Reading a VHH interface on a HemN C-terminal domain, one mutant at a time

The residue that stands out on this target is an arginine on a helix: a long, positively charged side chain at one edge of a site that is otherwise mostly strand and loop. The target is the HemN C-terminal domain-containing protein from Devosia, and the binder is a nanobody. Structures and outcomes here are all computed: the binding calls are estimates from predicted interfaces, and nobody has measured them.

Target: MGRDAVLEGAQPLDIEQLQLLAQGRSATASPQQLARIEAKGWLETVGGIHLITLTGRTLLERRPFNLG
Starting binder: EVQLVESGGGLVQAGDSLRLSCTASGRTISNYVTAWFRQAPGKEREFVSVIRWSGGSTDYADSVRGRFSISADSAKNTVYLQMNSLKPEDTAVYYCAVLPRSGGGSRFYDRIPAHWGQGTQVTVSS

Predicted starting complex, target first:
């Protein structure tokens, strides 16, 4: 999977959710919204828990002014 | 069934270090994602750190990055959390969790629930 392609289409809600996960907090978006973020590879779900992925952290790094 | 026992907590002063251990019994943890969470009184349980045995990648919540380090010893079926430069805000009960891996990728969820330890108290005084 190309890295530039996996960063495409990030929306403000996606960034907000990933910032929460990066801070160690629980996601607050709907299951449908979280599934879309996971489909992009920015979060993963293991054992019913949402975790930010390395790709998700890369997305946040490309957006340093979205401070959480 | 897997059983997890956390240990290594205690009362320390700001700036001190502690190492927490999470030892599993009942099955090997080498096929699992293992994570540390913590919960302060009256607050939601929050993610602290994760180690993914497949490939060995690690990650940390922003508040602990650079201060905490997660590692594993598969021979001892144990995951460690080294906590340096402790702050009063790190005060919490720390829990380890073994998270069943999803098969094949992020789109194929494994519905098996996480297994949690009983927790170990860490108290950091100023």
């Amino acid at each position: 999977m190309g890295r530039d392609a996996v960063l495409e289409g990030a929306q403000p809600l996606d960034i907000e959710q990933l910032q929460l996960l990066a801070q160690g907090r629980s996601a607050t978006a709907s299951p449908q919204q979280l599934a879309r973020i996971e489909a992009k590879g920015w979060l993963e779900t293991v054992g019913g828990i949402h975790l930010i992925t390395l790709t998700g952290r890369t997305l946040l790094e490309r957006r340093p002014f979205n401070l959480g | 069934e897997v059983q997890l026992v956390e240990s290594g907590g205690g009362l320390v002063q700001a700036g001190d270090s502690l190492r927490l251990s999470c030892t599993a019994s009942g099955r090997t943890i080498s096929n699992y994602v293992t994570a540390w969470f913590r919960q302060a009184p009256g607050k939601e349980r929050e993610f602290v750190s994760v180690i993914r045995w497949s490939g060995g990648s690690t990650d940390y919540a922003d508040s602990v990055r650079g201060r905490f380090s997660i590692s594993a010893d598969s021979a001892k079926n144990t995951v460690y959390l080294q906590m340096n430069s402790l702050k009063p805000e790190d005060t919490a009960v720390y829990y380890c969790a073994v998270l069943p891996r999803s098969g094949g990728g992020s789109r194929f969820y494994d519905r098996i629930p996480a297994h949690w330890g009983q927790g170990t108290q860490v108290t950091v005084s100023s």

Numbers simply count along each chain as shown, so they won't match the usual antibody schemes. The helix arginine is R57. In the starting model, the binder's D59 and D62 both form salt bridges with it, and Y60 adds a backbone H-bond. In the middle of the site, the binder's R52 pairs with the target's E44 (the binder has an E44 of its own, which H-bonds to the target's S26). Around them is a greasy strand surface: L99 packs against V46, F47 against G24 and L51, and F37 and W116 against I49. Each mutant below is made from the running best and compared with it.

1. The first change is D59S, in CDR2. D59 packs against the target's R57 and forms a salt bridge with it; serine is smaller and uncharged. Introducing D59S into the binder is predicted to decrease its affinity for the target by a wide margin, so the running best stays put. The model gives no trustworthy placement for S59. The likely reason is the lost negative charge opposite R57.

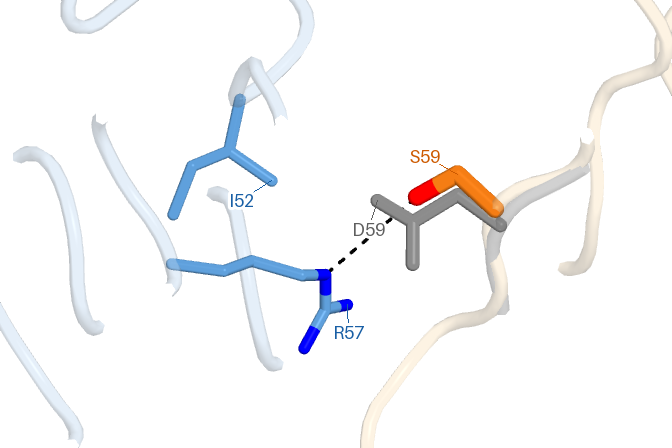
Close-up of D59S near the target's I52 and R57, with the old side chain gray, the new one orange and the target's residues blue. Dashes in these pictures mark polar contacts in a single prediction; some don't hold up in repeat predictions, and the text doesn't count them.

2. Next is L99F + P100T, two neighbors in CDR3. L99 packs against the target's V46, while P100 only grazes V46 and G47. Predicted binding call for L99F + P100T: much weakened relative to the running best, which is kept. Neither new residue is placed reliably. The larger, aromatic phenylalanine may not fit where leucine did, but the pair can't say which change does the harm.

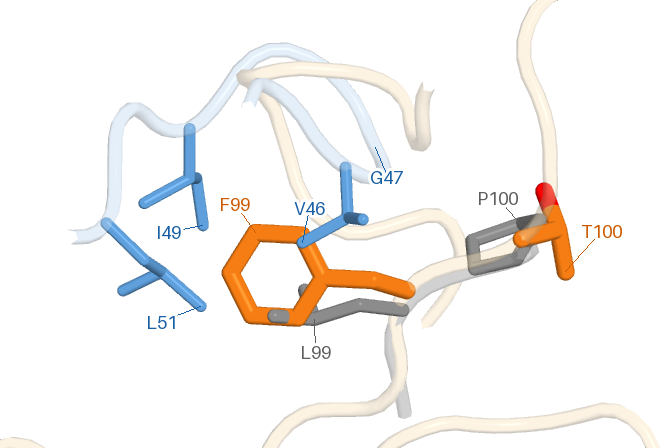
L99F + P100T laid onto the earlier design's pose, with the target's V46, G47, I49 and L51.

3. P100S tests one of those positions alone. P100 makes slight contact with the target's V46 and G47. Affinity for the target after P100S: reduced, according to the prediction, and the change is dropped. No dependable contacts can be read for S100. Proline's ring stiffens the loop and serine has no such ring, so lost rigidity is a plausible cause.

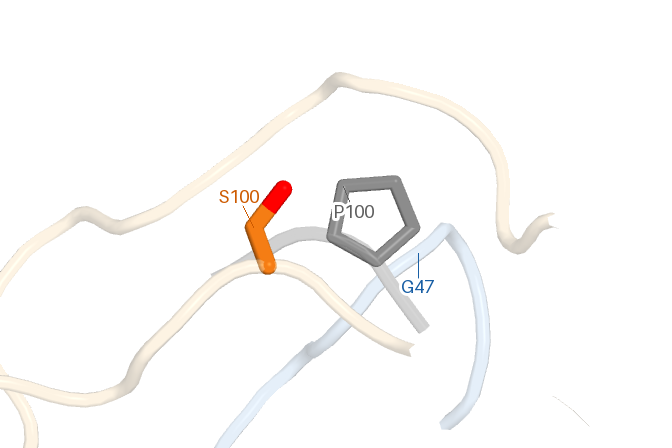
Close-up of P100S beside the target's G47.

4. D59N returns to the partner of R57. Asparagine is almost the same size as aspartate but carries no charge, so it puts the salt bridge to the test. Swap in D59N and the binder ends up, by prediction, a far weaker binder; the aspartate stays. The model can't settle N59 at the interface. With size nearly constant, the missing charge is the likeliest explanation.

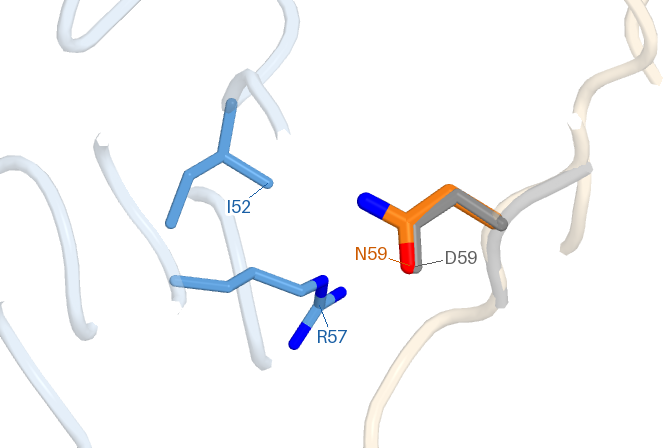
D59N laid onto the earlier design's pose, with the target's I52 and R57.

5. S106Q + A114L alters two CDR3 positions at the rim. S106 has a faint contact with the target's E38, and A114 a faint one with G47. Here S106Q + A114L lowers predicted binding, and neither change is carried forward. The poses of Q106 and L114 are too uncertain to interpret. Both side chains are larger than the ones they replace, so crowding is possible, though the blame can't be divided.

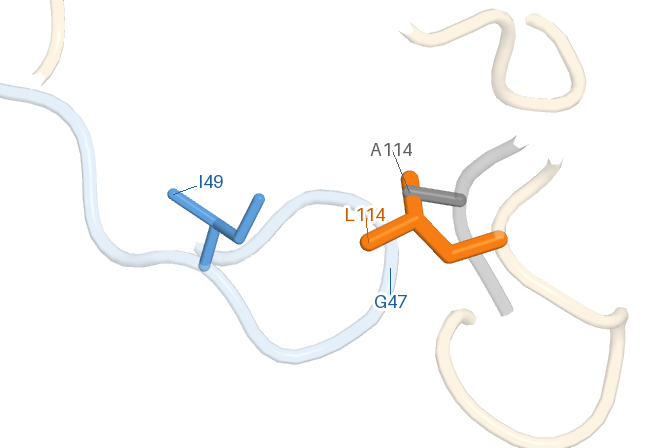
Close-up of A114L near the target's G47 and I49.

6. S106Y + P113Y puts two tyrosines into CDR3. S106 again sits lightly by the target's E38, and P113 lightly by G47. The prediction classes S106Y + P113Y as strongly affinity-reducing, and the running best is unchanged. Neither tyrosine has a reliable position. Two bulky aromatic rings may be too much for this loop, but nothing here separates one from the other.

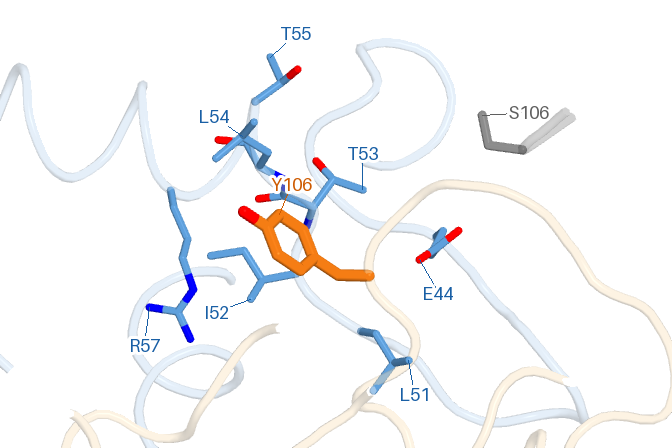
S106Y laid onto the earlier design's pose, with the target's E44 and R57 among the residues drawn.

7. R52Q moves to CDR2, where R52 forms a salt bridge with the target's E44. Glutamine is polar and fairly long, but neutral. Introducing R52Q into the binder is predicted to decrease its affinity for the target greatly, so arginine remains. Q52 gets no pose worth reading. A neutral side chain can't replace the charge pairing with E44, which probably explains much of the loss.

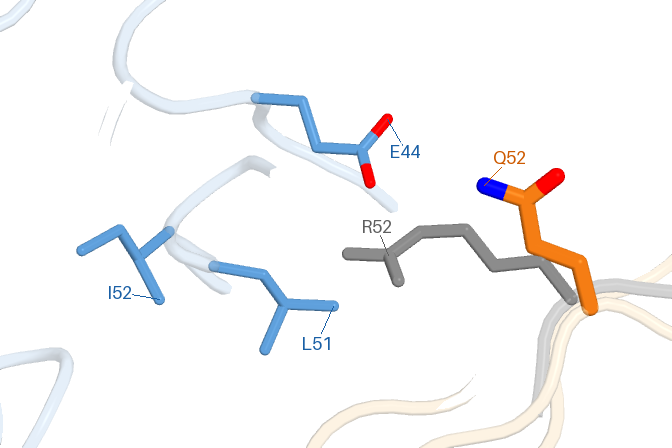
R52Q laid onto the earlier design's pose, with the target's E44, L51 and I52.

8. R52T tries a shorter side chain at the same place, opposite the target's E44. Threonine is polar, neutral and much smaller than arginine. Predicted binding call for R52T: heavily weakened relative to the running best, so it is not kept. The model is unsure where T52 goes. Lost positive charge is again the simplest inference, with lost reach perhaps adding to it.

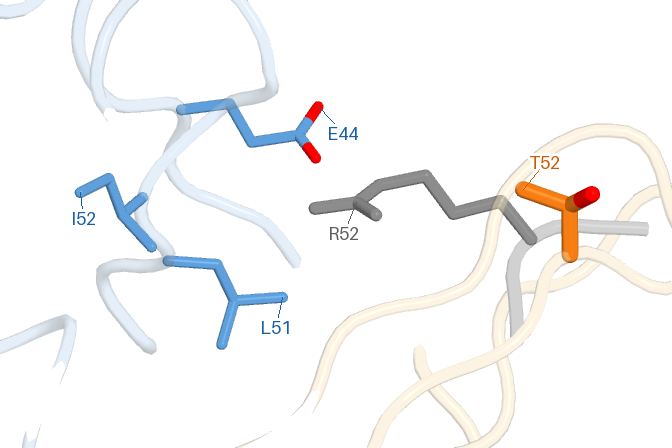
R52T laid onto the earlier design's pose, with the target's E44, L51 and I52.

9. D110G is a CDR3 change at a residue with no steady target contact. It removes a whole charged side chain. Affinity for the target after D110G: improved, the model predicts, and the change is carried forward. G110 now lightly touches the target's T45, G47 and G48, and nearby A114 gains a backbone-to-backbone H-bond with G47. Removing the side chain may let the loop sit closer to the target.

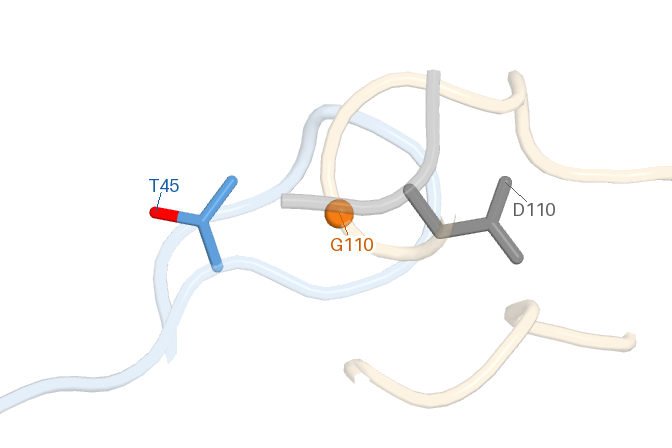
Close-up of D110G beside the target's T45.

10. P113Q is made on top of D110G. P113 makes only marginal contact with the target's G47, and glutamine exchanges its ring for a flexible polar side chain. Swap in P113Q and the binder ends up, by prediction, a stronger binder; this change is kept too. Q113 has the same marginal contact with G47, so the contacts at this position don't explain the gain.

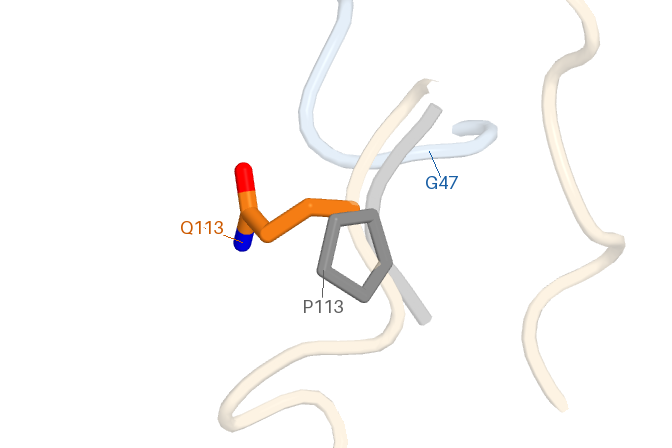
Close-up of P113Q beside the target's G47.

11. T28S is a conservative change in CDR1, where T28 has no steady contact with the target. Serine keeps the hydroxyl and loses a methyl group. Here T28S keeps predicted binding about steady, and the running best continues without it. S28 doesn't contact the target either, which fits a small change made away from the interface.

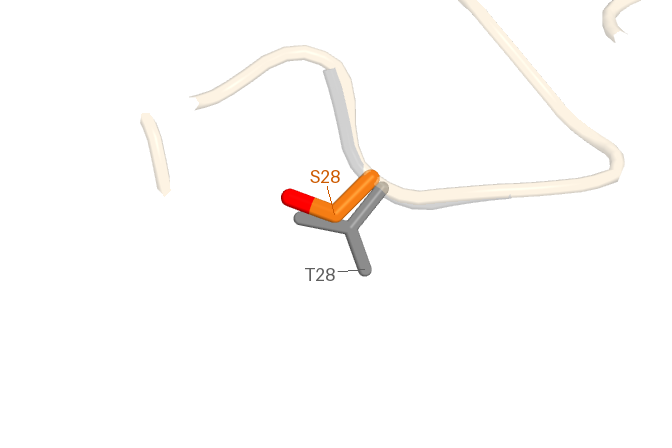
Close-up of T28S, with no target residue close enough to be drawn.

12. P100L revisits CDR3. In the running best, P100 has a backbone-to-backbone H-bond with the target's G47. Leucine keeps the side chain nonpolar but gives up the ring. The prediction classes P100L as strongly affinity-reducing, and proline stays. L100 has no dependable pose. As with serine, the lost rigidity of proline may be what matters, since leucine is greasy enough.

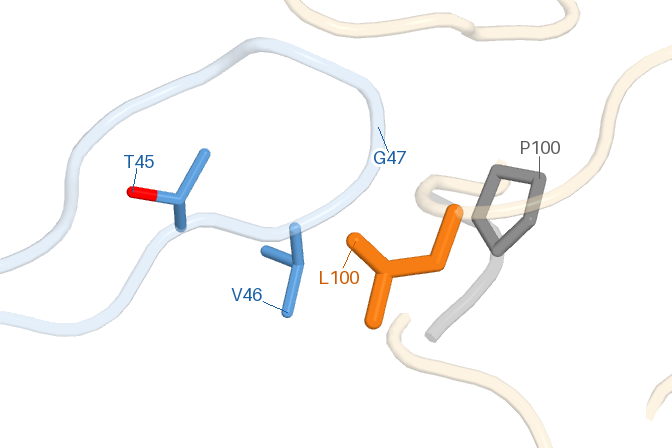
P100L laid onto the earlier design's pose, with the target's T45, V46 and G47.

13. P100L + A114Q combines that change with another. Both P100 and A114 form backbone-to-backbone H-bonds with the target's G47 in the running best. Introducing P100L + A114Q into the binder is predicted to decrease its affinity for the target severely, and neither is adopted. Both new residues are left without a clear position. P100L is damaging by itself, so this mutant says little about A114Q.

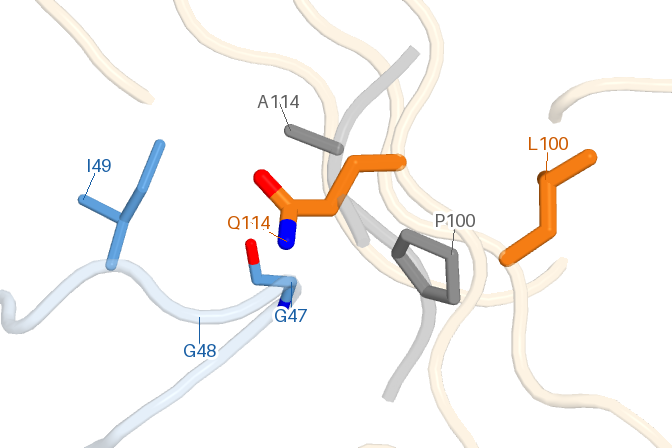
P100L + A114Q laid onto the earlier design's pose, with the target's G47, G48 and I49.

14. D59Y offers the target's R57 an aromatic ring in place of the acid that packs and pairs with it. Predicted binding call for D59Y: far weaker than the running best, which keeps its aspartate. Y59 can't be placed with any certainty. Tyrosine is bulkier and neutral, and the missing negative charge is the feature it shares with serine and asparagine.

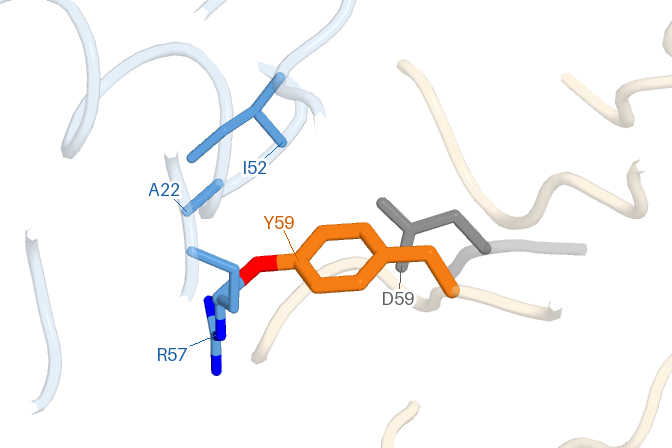
Close-up of D59Y near the target's A22, I52 and R57.

15. V33P + P100E joins CDR1 and CDR3. V33 lightly touches the target's V46, and P100 holds its backbone H-bond with G47. Affinity for the target after V33P + P100E: sharply reduced, by prediction, so both are left out. Neither residue's new contacts can be trusted. Glutamate brings a charge and lacks proline's ring, but the share owed to V33P is unknown.

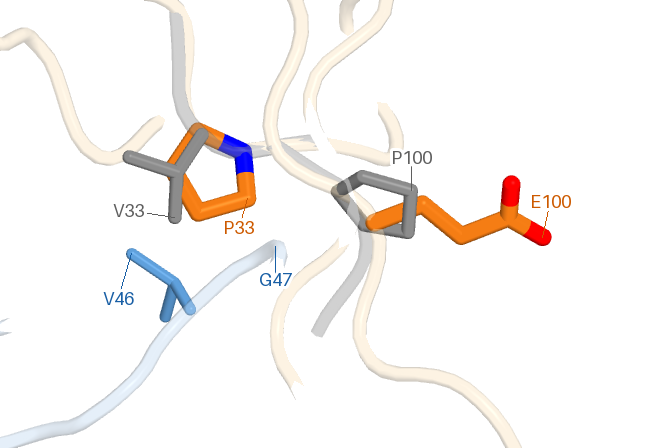
V33P + P100E laid onto the earlier design's pose, with the target's V46 and G47.

16. T34V + G55E changes one CDR1 and one CDR2 residue, neither in steady contact with the target. One change swaps a hydroxyl for a methyl group; the other adds a negative charge. Swap in T34V + G55E and the binder ends up, in the model's estimate, a stronger binder; both are carried forward. V34 and E55 still don't reach the target, so the contacts offer no explanation, and the credit can't be split.

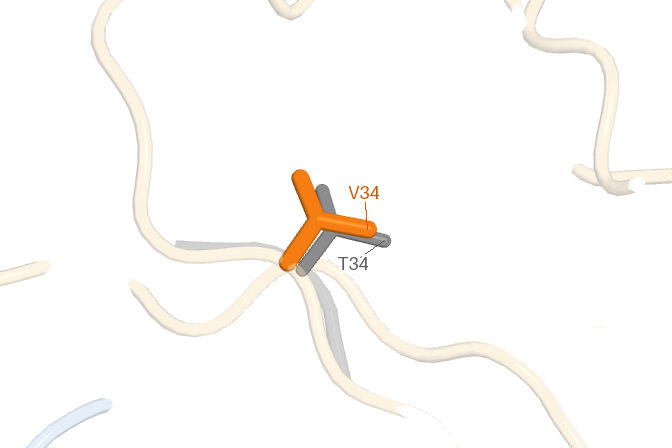
Close-up of T34V, with no target residue close enough to be drawn.

17. L99V trims the leucine that packs against the target's V46. Valine is also nonpolar, only shorter. Here L99V lowers predicted binding by a large amount, and leucine stays. V99 still packs against V46 and also G47, but V50's packing on L51, R101's packing on V46 and P100's H-bond with G47 all disappear. The smaller side chain probably supports the loop less well.

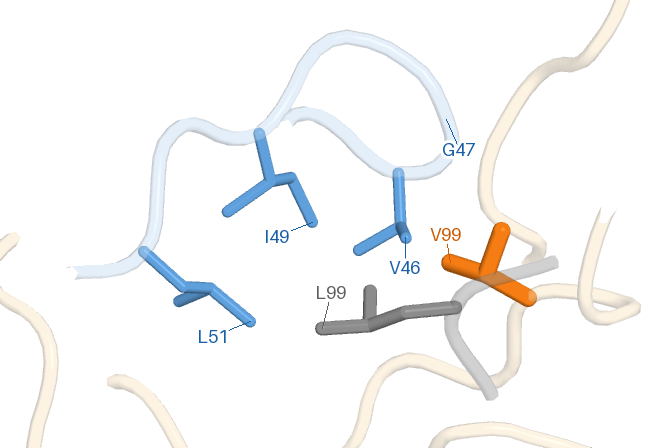
Close-up of L99V near the target's V46, G47, I49 and L51.

18. D59E + L99I pairs two subtle changes. D59 packs and pairs with the target's R57, and L99 packs against V46. Glutamate keeps the charge on a longer side chain; isoleucine keeps the size but branches differently. The prediction classes D59E + L99I as strongly affinity-reducing, and neither enters the running best. No firm pose emerges for either. Small differences in shape may matter at one or both positions.

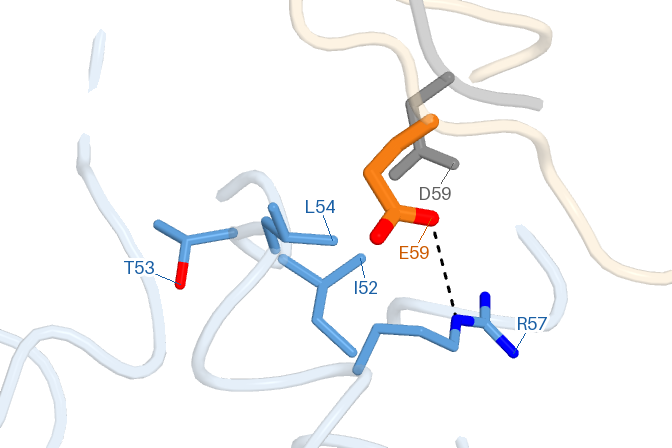
Close-up of D59E near the target's I52, T53, L54 and R57.

19. R52G removes the CDR2 side chain entirely. In the running best, R52 forms a salt bridge with the target's E44, and its side chain also H-bonds to the backbone of I52. Introducing R52G into the binder is predicted to decrease its affinity for the target drastically, so it is rejected. G52 has no settled pose. Glycine has no side chain to make either contact, which is probably reason enough.

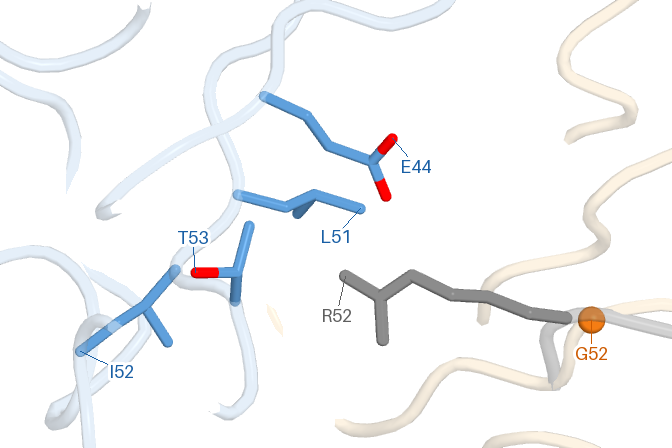
R52G laid onto the earlier design's pose, with the target's E44, L51, I52 and T53.

The overall best is therefore the starting binder plus D110G, P113Q, T34V and G55E, predicted to bind far more strongly than the start.

Final binder: EVQLVESGGGLVQAGDSLRLSCTASGRTISNYVVAWFRQAPGKEREFVSVIRWSEGSTDYADSVRGRFSISADSAKNTVYLQMNSLKPEDTAVYYCAVLPRSGGGSRFYGRIQAHWGQGTQVTVSS

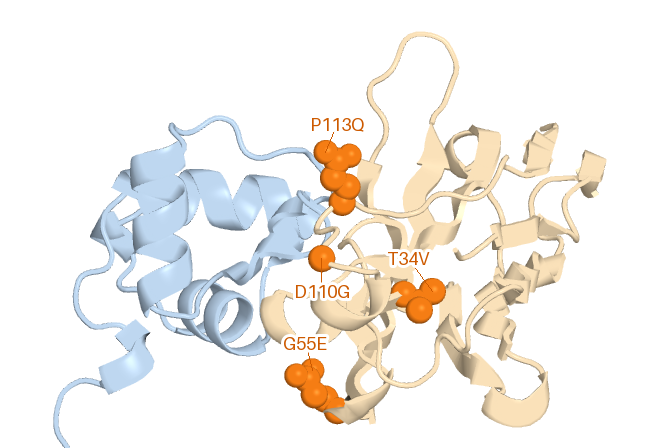
The whole final complex, target pale blue and binder pale orange, with the side chains that differ from the start as orange spheres.

So what does this target want from a binder? The predictions favor an acid facing R57: at D59, serine, asparagine and tyrosine each fail alone, while glutamate remains unresolved because it came with L99I. They favor a positive charge facing E44: at R52, glutamine, threonine and glycine all fail. Over V46 they favor leucine at L99; valine is clearly worse, while phenylalanine and isoleucine were only seen in company. Next to it, P100 is best left as proline, since serine and leucine each lose alone.

The rest of CDR3 is more open to change. Losing the charged side chain at D110 helps, and so does glutamine at P113. Bulk at S106, P113 or A114 looks risky, though those mutants were all combinations. T34V + G55E helps as a pair, for reasons the contacts don't show. F37, F47, Y60, D62 and W116 also hold the modelled interface but were never varied, so the cautious choice is to leave them alone.